# Designing a minibinder for a Bacteroidota putative peptidase

How can a small protein grip a surface where charges, aromatic rings and exposed backbone lie side by side? Each polar group it buries loses water and needs a new partner, while each nonpolar group must fit without crowding. A putative peptidase from Bacteroidota poses this problem for a 91-residue binder.

Target sequence: MAQLFESRTYVNSKGDTLFYHLLKPLNFDSAKKYPLVVSLPYGGQPATDKIRQMEGAVAAEALSTDINRANYPAFIFIPNCPPGSGWGGIPNYPSVDSLVYEAISSLDKEPGIDVKRRYVTGLSRGGYGAWHFICTRPDMFAAAIPVSGGEDPKLASRIVNIPVWAFHGAKDKNVPVSGSRDMINAIKKAGGNPRYTEYPNEGHNIWNQVSMTPGLWDWLLAQKRN

Starting binder: MRGLSPRQAEFLALDFLFDFEIVVSDPRLSAAEKRRQFADMKEFADEFNRDHPNSPHRLFVFQRGGYYTATIRSRDDSDPDVRTVTVRLDQ

Backbone model:
Amino acid sequence: MAQLFESRTYVNSKGDTLFYHLLKPLNFDSAKKYPLVVSLPYGGQPATDKIRQMEGAVAAEALSTDINRANYPAFIFIPNCPPGSGWGGIPNYPSVDSLVYEAISSLDKEPGIDVKRRYVTGLSRGGYGAWHFICTRPDMFAAAIPVSGGEDPKLASRIVNIPVWAFHGAKDKNVPVSGSRDMINAIKKAGGNPRYTEYPNEGHNIWNQVSMTPGLWDWLLAQKRN
Amino acid sequence: MRGLSPRQAEFLALDFLFDFEIVVSDPRLSAAEKRRQFADMKEFADEFNRDHPNSPHRLFVFQRGGYYTATIRSRDDSDPDVRTVTVRLDQ
Repeated sequence: MAQLFESRTYVNSKGDTLFYHLLKPLNFDSAKKYPLVVSLPYGGQPATDKIRQMEGAVAAEALSTDINRANYPAFIFIPNCPPGSGWGGIPNYPSVDSLVYEAISSLDKEPGIDVKRRYVTGLSRGGYGAWHFICTRPDMFAAAIPVSGGEDPKLASRIVNIPVWAFHGAKDKNVPVSGSRDMINAIKKAGGNPRYTEYPNEGHNIWNQVSMTPGLWDWLLAQKRN
Repeated sequence: MRGLSPRQAEFLALDFLFDFEIVVSDPRLSAAEKRRQFADMKEFADEFNRDHPNSPHRLFVFQRGGYYTATIRSRDDSDPDVRTVTVRLDQ
């Protein structure tokens, strides 16, 4: 997987730096527009091991197989998380979400990205990030797959029109299932129609089941912002 | 938590401290709620150690006084690599 991706550095005007990795669509044609999938790595990998952090980008791994690259041509974006930070959605915890949004926007200067078909997904730390990204930038993302995460349910009204398919294990001892349940219930109360799959006998590690969900990638890649 | 590949087991071990730190950081949780969540994470750690005896990591949650500590240790006792998060909750 890692050998397919181009390693890049984004630097803003204040000198803040975000390392990230980018995969272009199979048989990339600069005259065409393709979706962008933001795959947020889960936590725990050493912050200084940029290649090792890519192992936490579970959606990027799934979508970068030969079969999926053929079926779902897309840009895949994997940010590296700096030390002591997360992607957002966690109270009182430092976040680099704005720096990631800047890096994503910087790609608009290059050919090929369909700005109406940006998606975000991740597991655990990345699940919190996926919820957070659509809540803070509903203008940027067309859909999200938050896995084993959560966000402040007060933000649900911001995302009633954004397709979501959330996943959680009911027996998750690390990230309580209430994280997903509360967000899903809040979106429904605000008038949205989110998808939610809960595994009654699973704990924290559900990515194998999520990645084998029938129609998951067809559903995601069909979504488009107005 | 049986049937996991070595990579999946490593994800559970490494993600463990991040998940603990999230609970520590959340001001919406009372001390009692954090203690309950730490008890769940101790159960997870015990289960991981039992189910993955060949993992290069062992996981622990323990209490000393008002302090709660989550630890990842190398299975090799001669390896000093230890990662730790500690919080005080005795209010």

Every structure and every effect on binding here comes from computation, not experiment. Each step edits the incumbent, the best design so far. Edited residues are the binder's, and the partners they touch are the target's.

## Step 1

Problem. In helix 2, Asp40 lies against Lys173, and Phe44 against Lys173 and Asn174. Do tyrosine in place of Asp40 and asparagine in place of Phe44 compromise recognition?

Solution. Yes, predicted recognition suffers greatly. Tyr40 still touches Lys173 and Asn44 hydrogen-bonds to Asn174, but binder Gln8, Gln37 and Arg83 lose hydrogen bonds. Losing the phenyl ring's packing may matter, though neither edit is isolated.

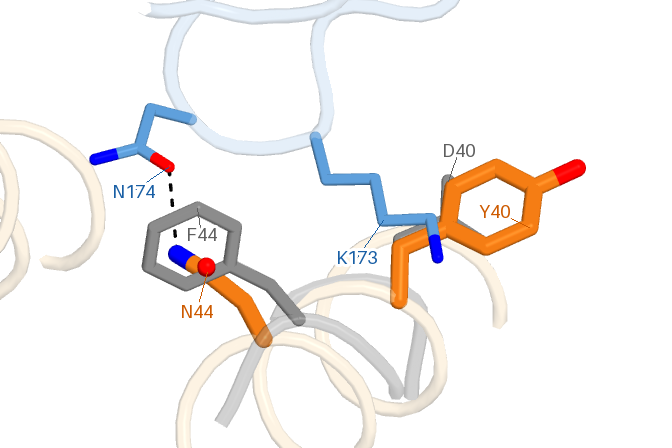
Tyrosine in place of Asp40 and asparagine in place of Phe44 near Lys173 and Asn174, with old side chains gray, new ones orange and target residues blue. Dashes in these pictures mark polar contacts in a single prediction; the text counts only contacts that most of the models share.

## Step 2

Problem. Gln37, in helix 2, hydrogen-bonds to the backbone of Lys173 and Asn174 and rests on Pro176. Assume leucine in place of Gln37. Is binding predicted to drop?

Solution. Yes, it is predicted to drop sharply. Leu37 keeps only the Pro176 contact, and binder Arg83 loses its bond to Gly44. A hydrocarbon side chain probably leaves the target's polar backbone unsatisfied.

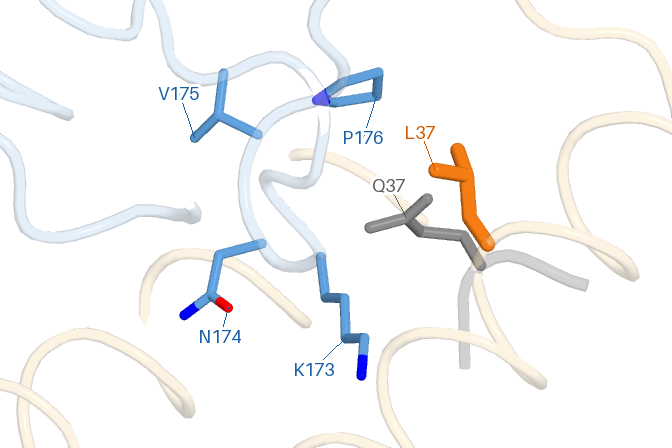
Leucine in place of Gln37, beside target Lys173 through Pro176.

## Step 3

Problem. Glu21, in helix 1, only grazes Tyr93. Is valine in place of Glu21 predicted to strengthen or weaken binding?

Solution. It is predicted to weaken it. Val21 packs against Tyr93, so the contacts do not explain the loss. Valine's branching near the backbone may suit the helix poorly.

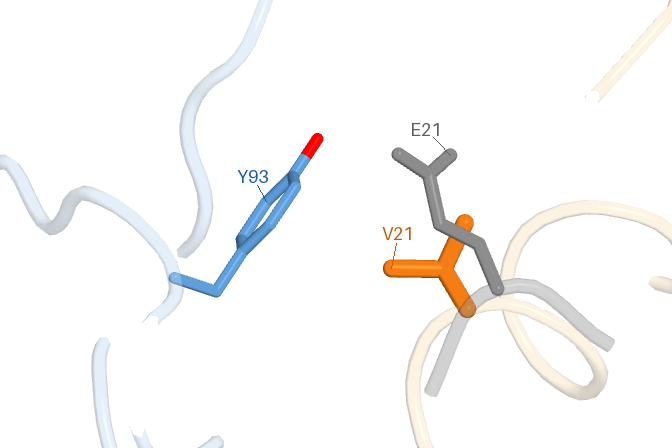
Valine in place of Glu21, beside target Tyr93.

## Step 4

Problem. The incumbent's Gln37 reaches Pro176 and the backbone of Lys173 and Asn174. Could aspartate in place of Gln37 weaken the interaction?

Solution. Yes, the modelled interaction weakens. Asp37 makes no lasting contact. Together with leucine's result, this suggests a need for both reach and a hydrogen-bonding amide.

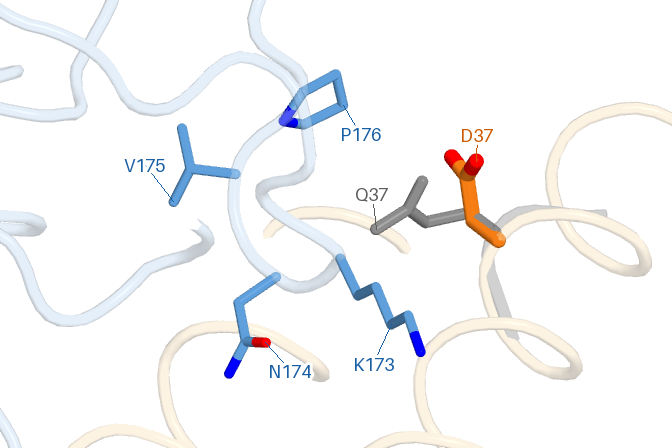
Aspartate in place of Gln37, with target Lys173 through Pro176.

## Step 5

Problem. Leu14, in helix 1, rests on Gly44. Is aspartate in place of Leu14 a favourable change?

Solution. It is predicted to be neutral, so the incumbent stays. Asp14 forms a salt bridge with Arg52, which binder Phe11 now touches too, while binder Arg83 loses its bond to Gly44. Gains and losses may cancel.

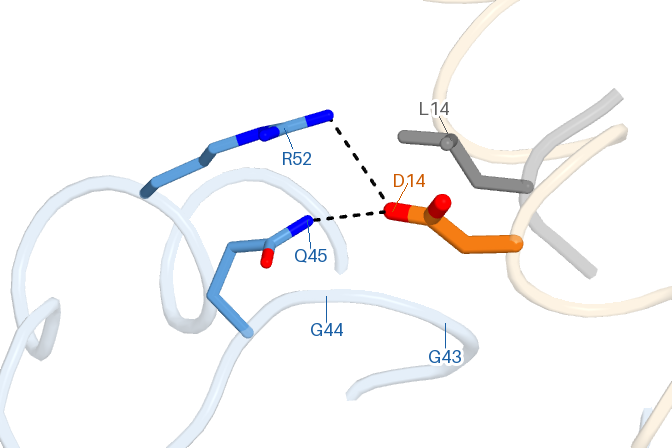
Aspartate in place of Leu14, near target Gly44 and Arg52.

## Step 6

Problem. Glu43, in helix 2, lies along Lys173 and forms a salt bridge with it. With aspartate in place of Glu43, is binding tighter or looser than the incumbent's?

Solution. Neither; predicted binding is about the same. The shorter Asp43 hardly reaches Lys173. The bridge may be dispensable because binder Glu47 also pairs with that lysine.

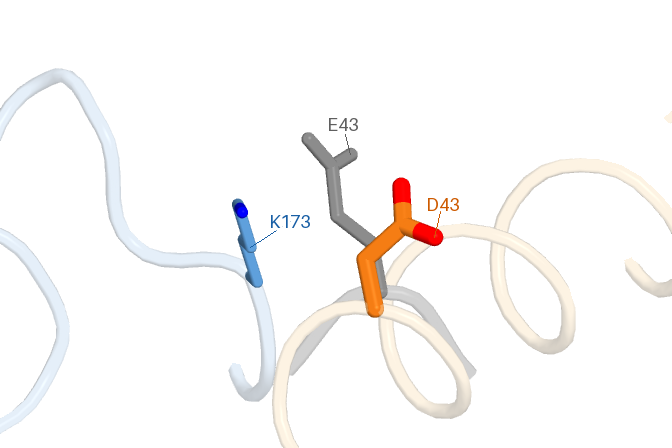
Aspartate in place of Glu43, near target Lys173.

## Step 7

Problem. Asp15, in helix 1, hydrogen-bonds to Ser124 and His204. Does histidine in place of Asp15 compromise recognition?

Solution. Yes, predicted recognition is badly compromised. The modelled placement is too uncertain to describe new contacts. A bulkier, largely uncharged ring probably cannot replace a compact carboxylate here.

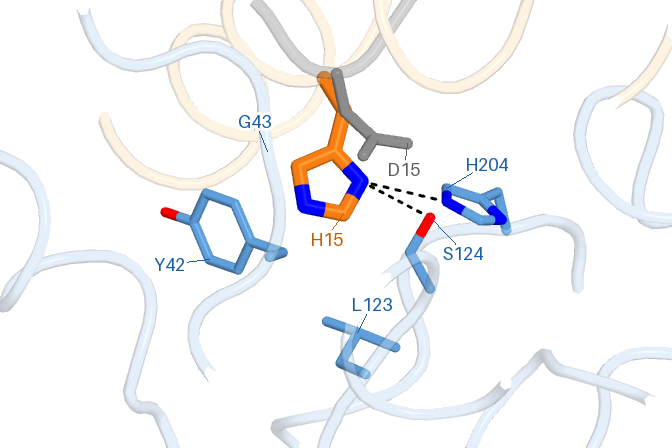
Histidine in place of Asp15, with target Tyr42, Ser124 and His204.

## Step 8

Problem. In helix 1, Phe11 packs against Tyr42, Leu123, His204 and Asn205, while Asp19 hydrogen-bonds to Ser124, Asn174 and His204. Assume leucine in place of Phe11 and asparagine in place of Asp19. Is binding predicted to drop?

Solution. No, it is predicted to rise, and this design becomes the incumbent. Leu11 sits against Tyr42 and Glu55, and Asn19 keeps the Ser124 bond and touches Asn174. Elsewhere, binder Arg7 approaches the like-charged Arg52, and binder Gln8 loses its bond to Asn208. A smaller side chain may seat the helix better, or a neutral amide may be cheaper to bury; the credit cannot be divided.

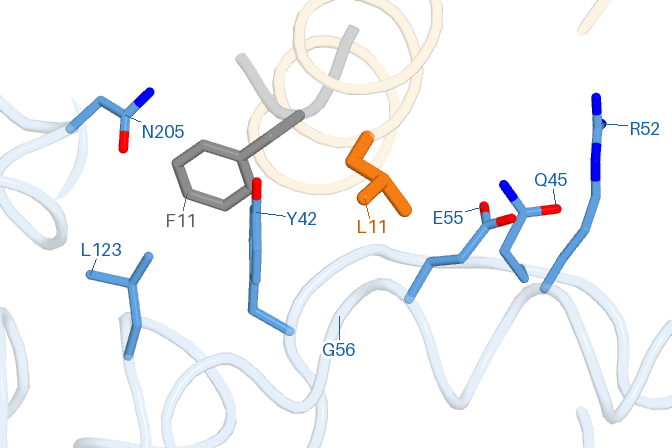
Leucine in place of Phe11, among target Tyr42, Glu55, Leu123 and Asn205.

## Step 9

Problem. Asp40 lies against Lys173. Is asparagine in place of Asp40 predicted to strengthen or weaken binding?

Solution. Neither; predicted binding stays about level. Asn40 keeps the contact, so the negative charge seems unnecessary.

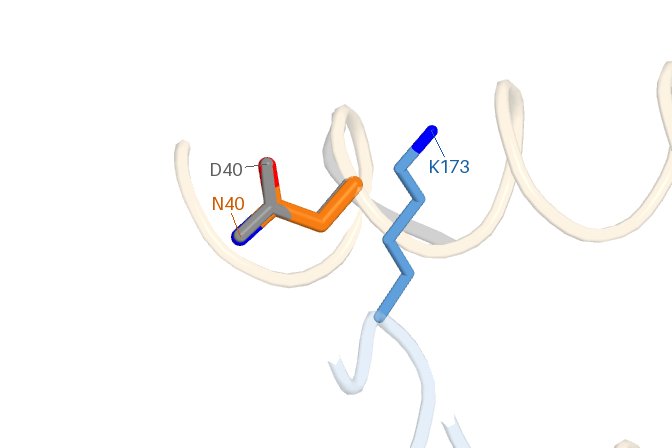
Asparagine in place of Asp40, beside target Lys173.

## Step 10

Problem. Arg7, in helix 1, forms a salt bridge with Glu55 but sits close to Arg52. Arg83, in strand 3, brushes Gly44 and Pro46. Could alanine in place of Arg7 and isoleucine in place of Arg83 weaken the interaction?

Solution. Unlikely; it is expected to stay similar, and the incumbent remains. Ala7 touches Ile51, as binder Glu10 and Leu11 now do, while Ile83 has no stable partner. New packing and reduced repulsion may offset the lost polar contacts.

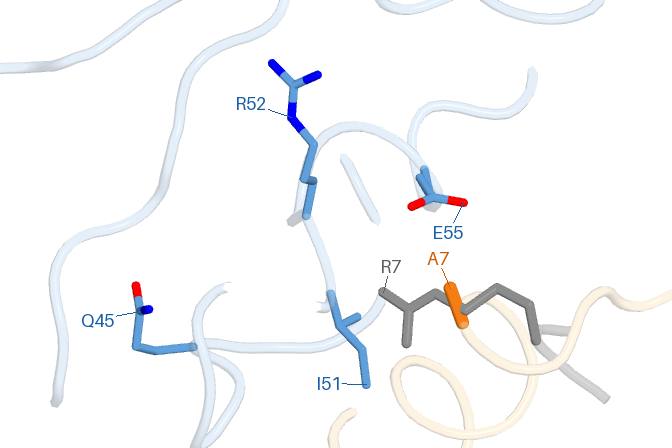
Alanine in place of Arg7, near target Ile51, Arg52 and Glu55.

## Step 11

Problem. Ile22, in helix 1, packs against Ile90 and Tyr128. Is alanine in place of Ile22 a favourable change?

Solution. Yes, it is predicted to be favourable, and it joins Leu11 and Asn19 in the new incumbent. Ala22 touches only Ile90. Farther away, binder Leu4 gains Trp207 and binder Gln8 bonds to Tyr42 and Glu55, although binder Glu10, Leu14 and Asp15 lose contacts. Small, helix-favouring alanine may let the whole helix settle differently.

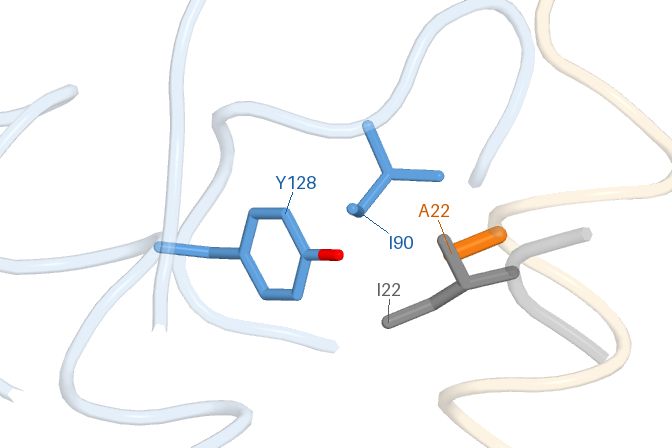
Alanine in place of Ile22, beside target Ile90 and Tyr128.

## Step 12

Problem. Asp26, in a loop, has no steady partner, while Met41, in helix 2, makes a backbone-to-backbone hydrogen bond with Lys173. With asparagine in place of Asp26 and alanine in place of Met41, is binding tighter or looser?

Solution. It is predicted to be looser than the incumbent's. Asn26 and Ala41 merely graze Pro91 and Lys173, respectively, and the contacts just gained by binder Leu4 and Gln8 vanish. Methionine may help position helix 2, but either edit could be responsible.

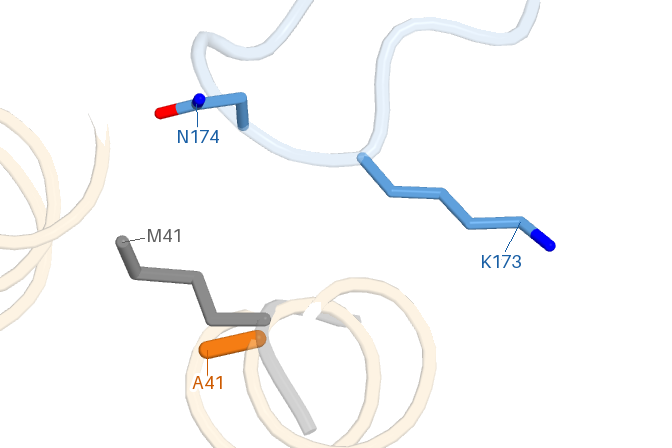
Alanine in place of Met41, near target Lys173 and Asn174.

## Step 13

Problem. Arg64, in strand 1, makes no persistent target contact. Does glutamate in place of Arg64 compromise recognition?

Solution. No, predicted recognition is essentially unaffected. Glu64 also lacks a partner, so this charge is probably too remote to matter.

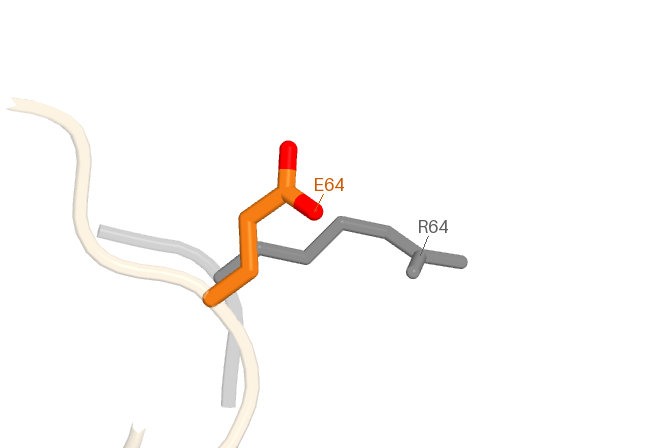
Glutamate in place of Arg64, with no target residue close enough to draw.

## Step 14

Problem. In helix 1, Ala13 skims Asn174 and Leu14 skims Arg52. Assume lysine in place of Ala13 and isoleucine in place of Leu14. Is binding predicted to drop?

Solution. Yes, it is predicted to drop steeply. Lys13 finds no stable partner, and Ile14 presses on Gly43 and Gly44. Binder Leu4, Leu12 and Glu47 lose their respective contacts with Trp207, Leu123 and Lys173. Added length or branching may displace the helix, but the edits are not separated.

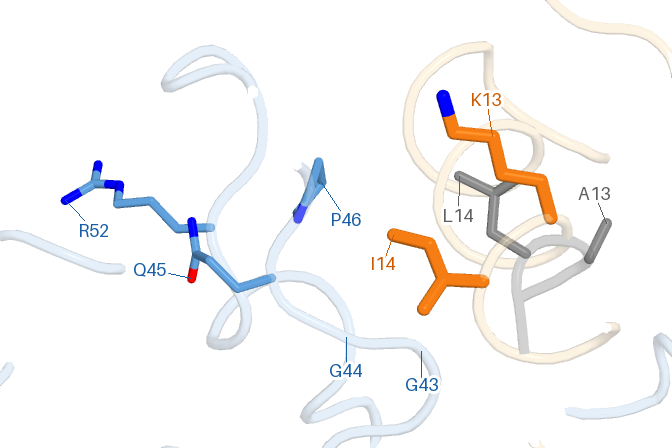
Lysine in place of Ala13 and isoleucine in place of Leu14, with target Gly43, Gly44 and Arg52.

## Step 15

Problem. Met41 bonds through its backbone to Lys173. Is asparagine in place of Met41 predicted to strengthen or weaken binding?

Solution. It is predicted to weaken it. Asn41 keeps that bond and adds one to Asn174, yet binder Leu4 loses Trp207 and binder Leu12 loses Leu123. Consistent with the alanine variant, methionine's long nonpolar chain may support the binder's overall fit.

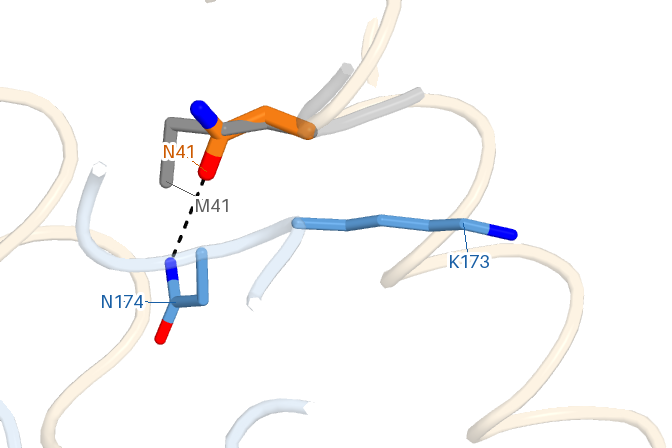
Asparagine in place of Met41, beside target Lys173 and Asn174.

## Step 16

Problem. The incumbent's Glu21 now packs against Tyr93. Could histidine in place of Glu21 weaken the interaction?

Solution. Unlikely; it is expected to stay similar. His21 keeps the Tyr93 contact, although contacts shift around binder Leu4 and Gln8. Valine's earlier loss may therefore reflect shape or lost polarity more than lost charge.

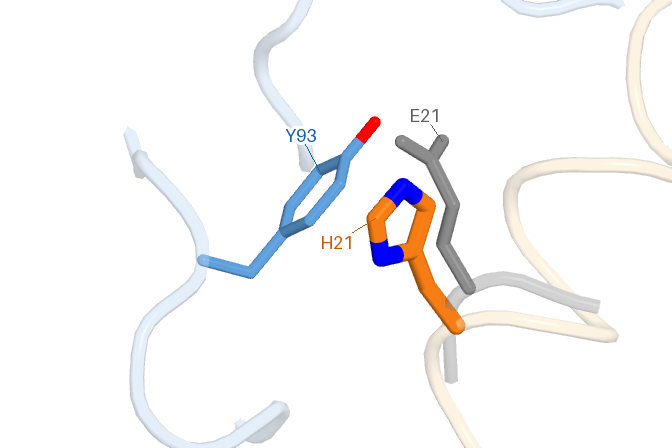
Histidine in place of Glu21, beside target Tyr93.

## What this target wants

The best design is that of step 11, with leucine in place of Phe11, asparagine in place of Asp19 and alanine in place of Ile22. It is predicted to bind far better than the start, with a confidently modelled interface.

Final binder: MRGLSPRQAELLALDFLFNFEAVVSDPRLSAAEKRRQFADMKEFADEFNRDHPNSPHRLFVFQRGGYYTATIRSRDDSDPDVRTVTVRLDQ

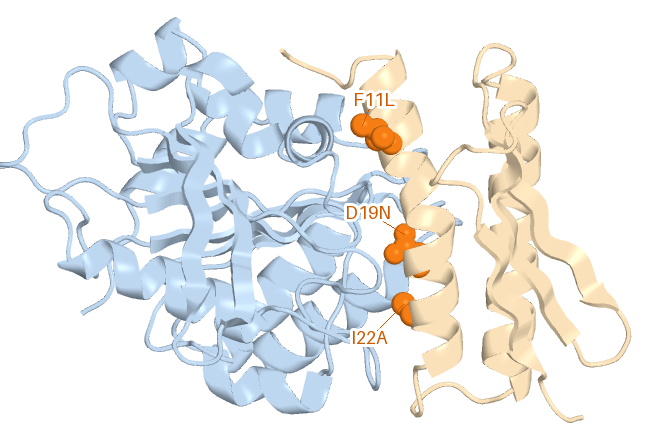
The final complex, with the target pale blue, the binder pale orange and side chains that differ from the start as orange spheres.

On the binder's helix 1, the predictions favor a compact carboxylate at 15, which in the final model engages target Ser124, Arg125 and the Gly43 backbone. They favor a small residue at 22, facing target Ile90, and the combination of leucine at 11 and an amide at 19. Binder Leu12 and Phe18 pack against target Tyr42 and Tyr93, respectively, though neither is tested.

On helix 2, beside the target loop from Lys173 to Pro176, they favor glutamine at 37, even though only its Pro176 contact persists in the final model. They also favor methionine at 41 and, less certainly, phenylalanine at 44. Binder positions 40, 43 and 64 tolerate the single edits tried.

The predictions argue against histidine at 15, valine at 21, leucine or aspartate at 37, asparagine at 41, and lysine at 13 combined with isoleucine at 14. An added hydrogen bond or salt bridge does not ensure better predicted binding, so judge each edit by the fit of the whole interface.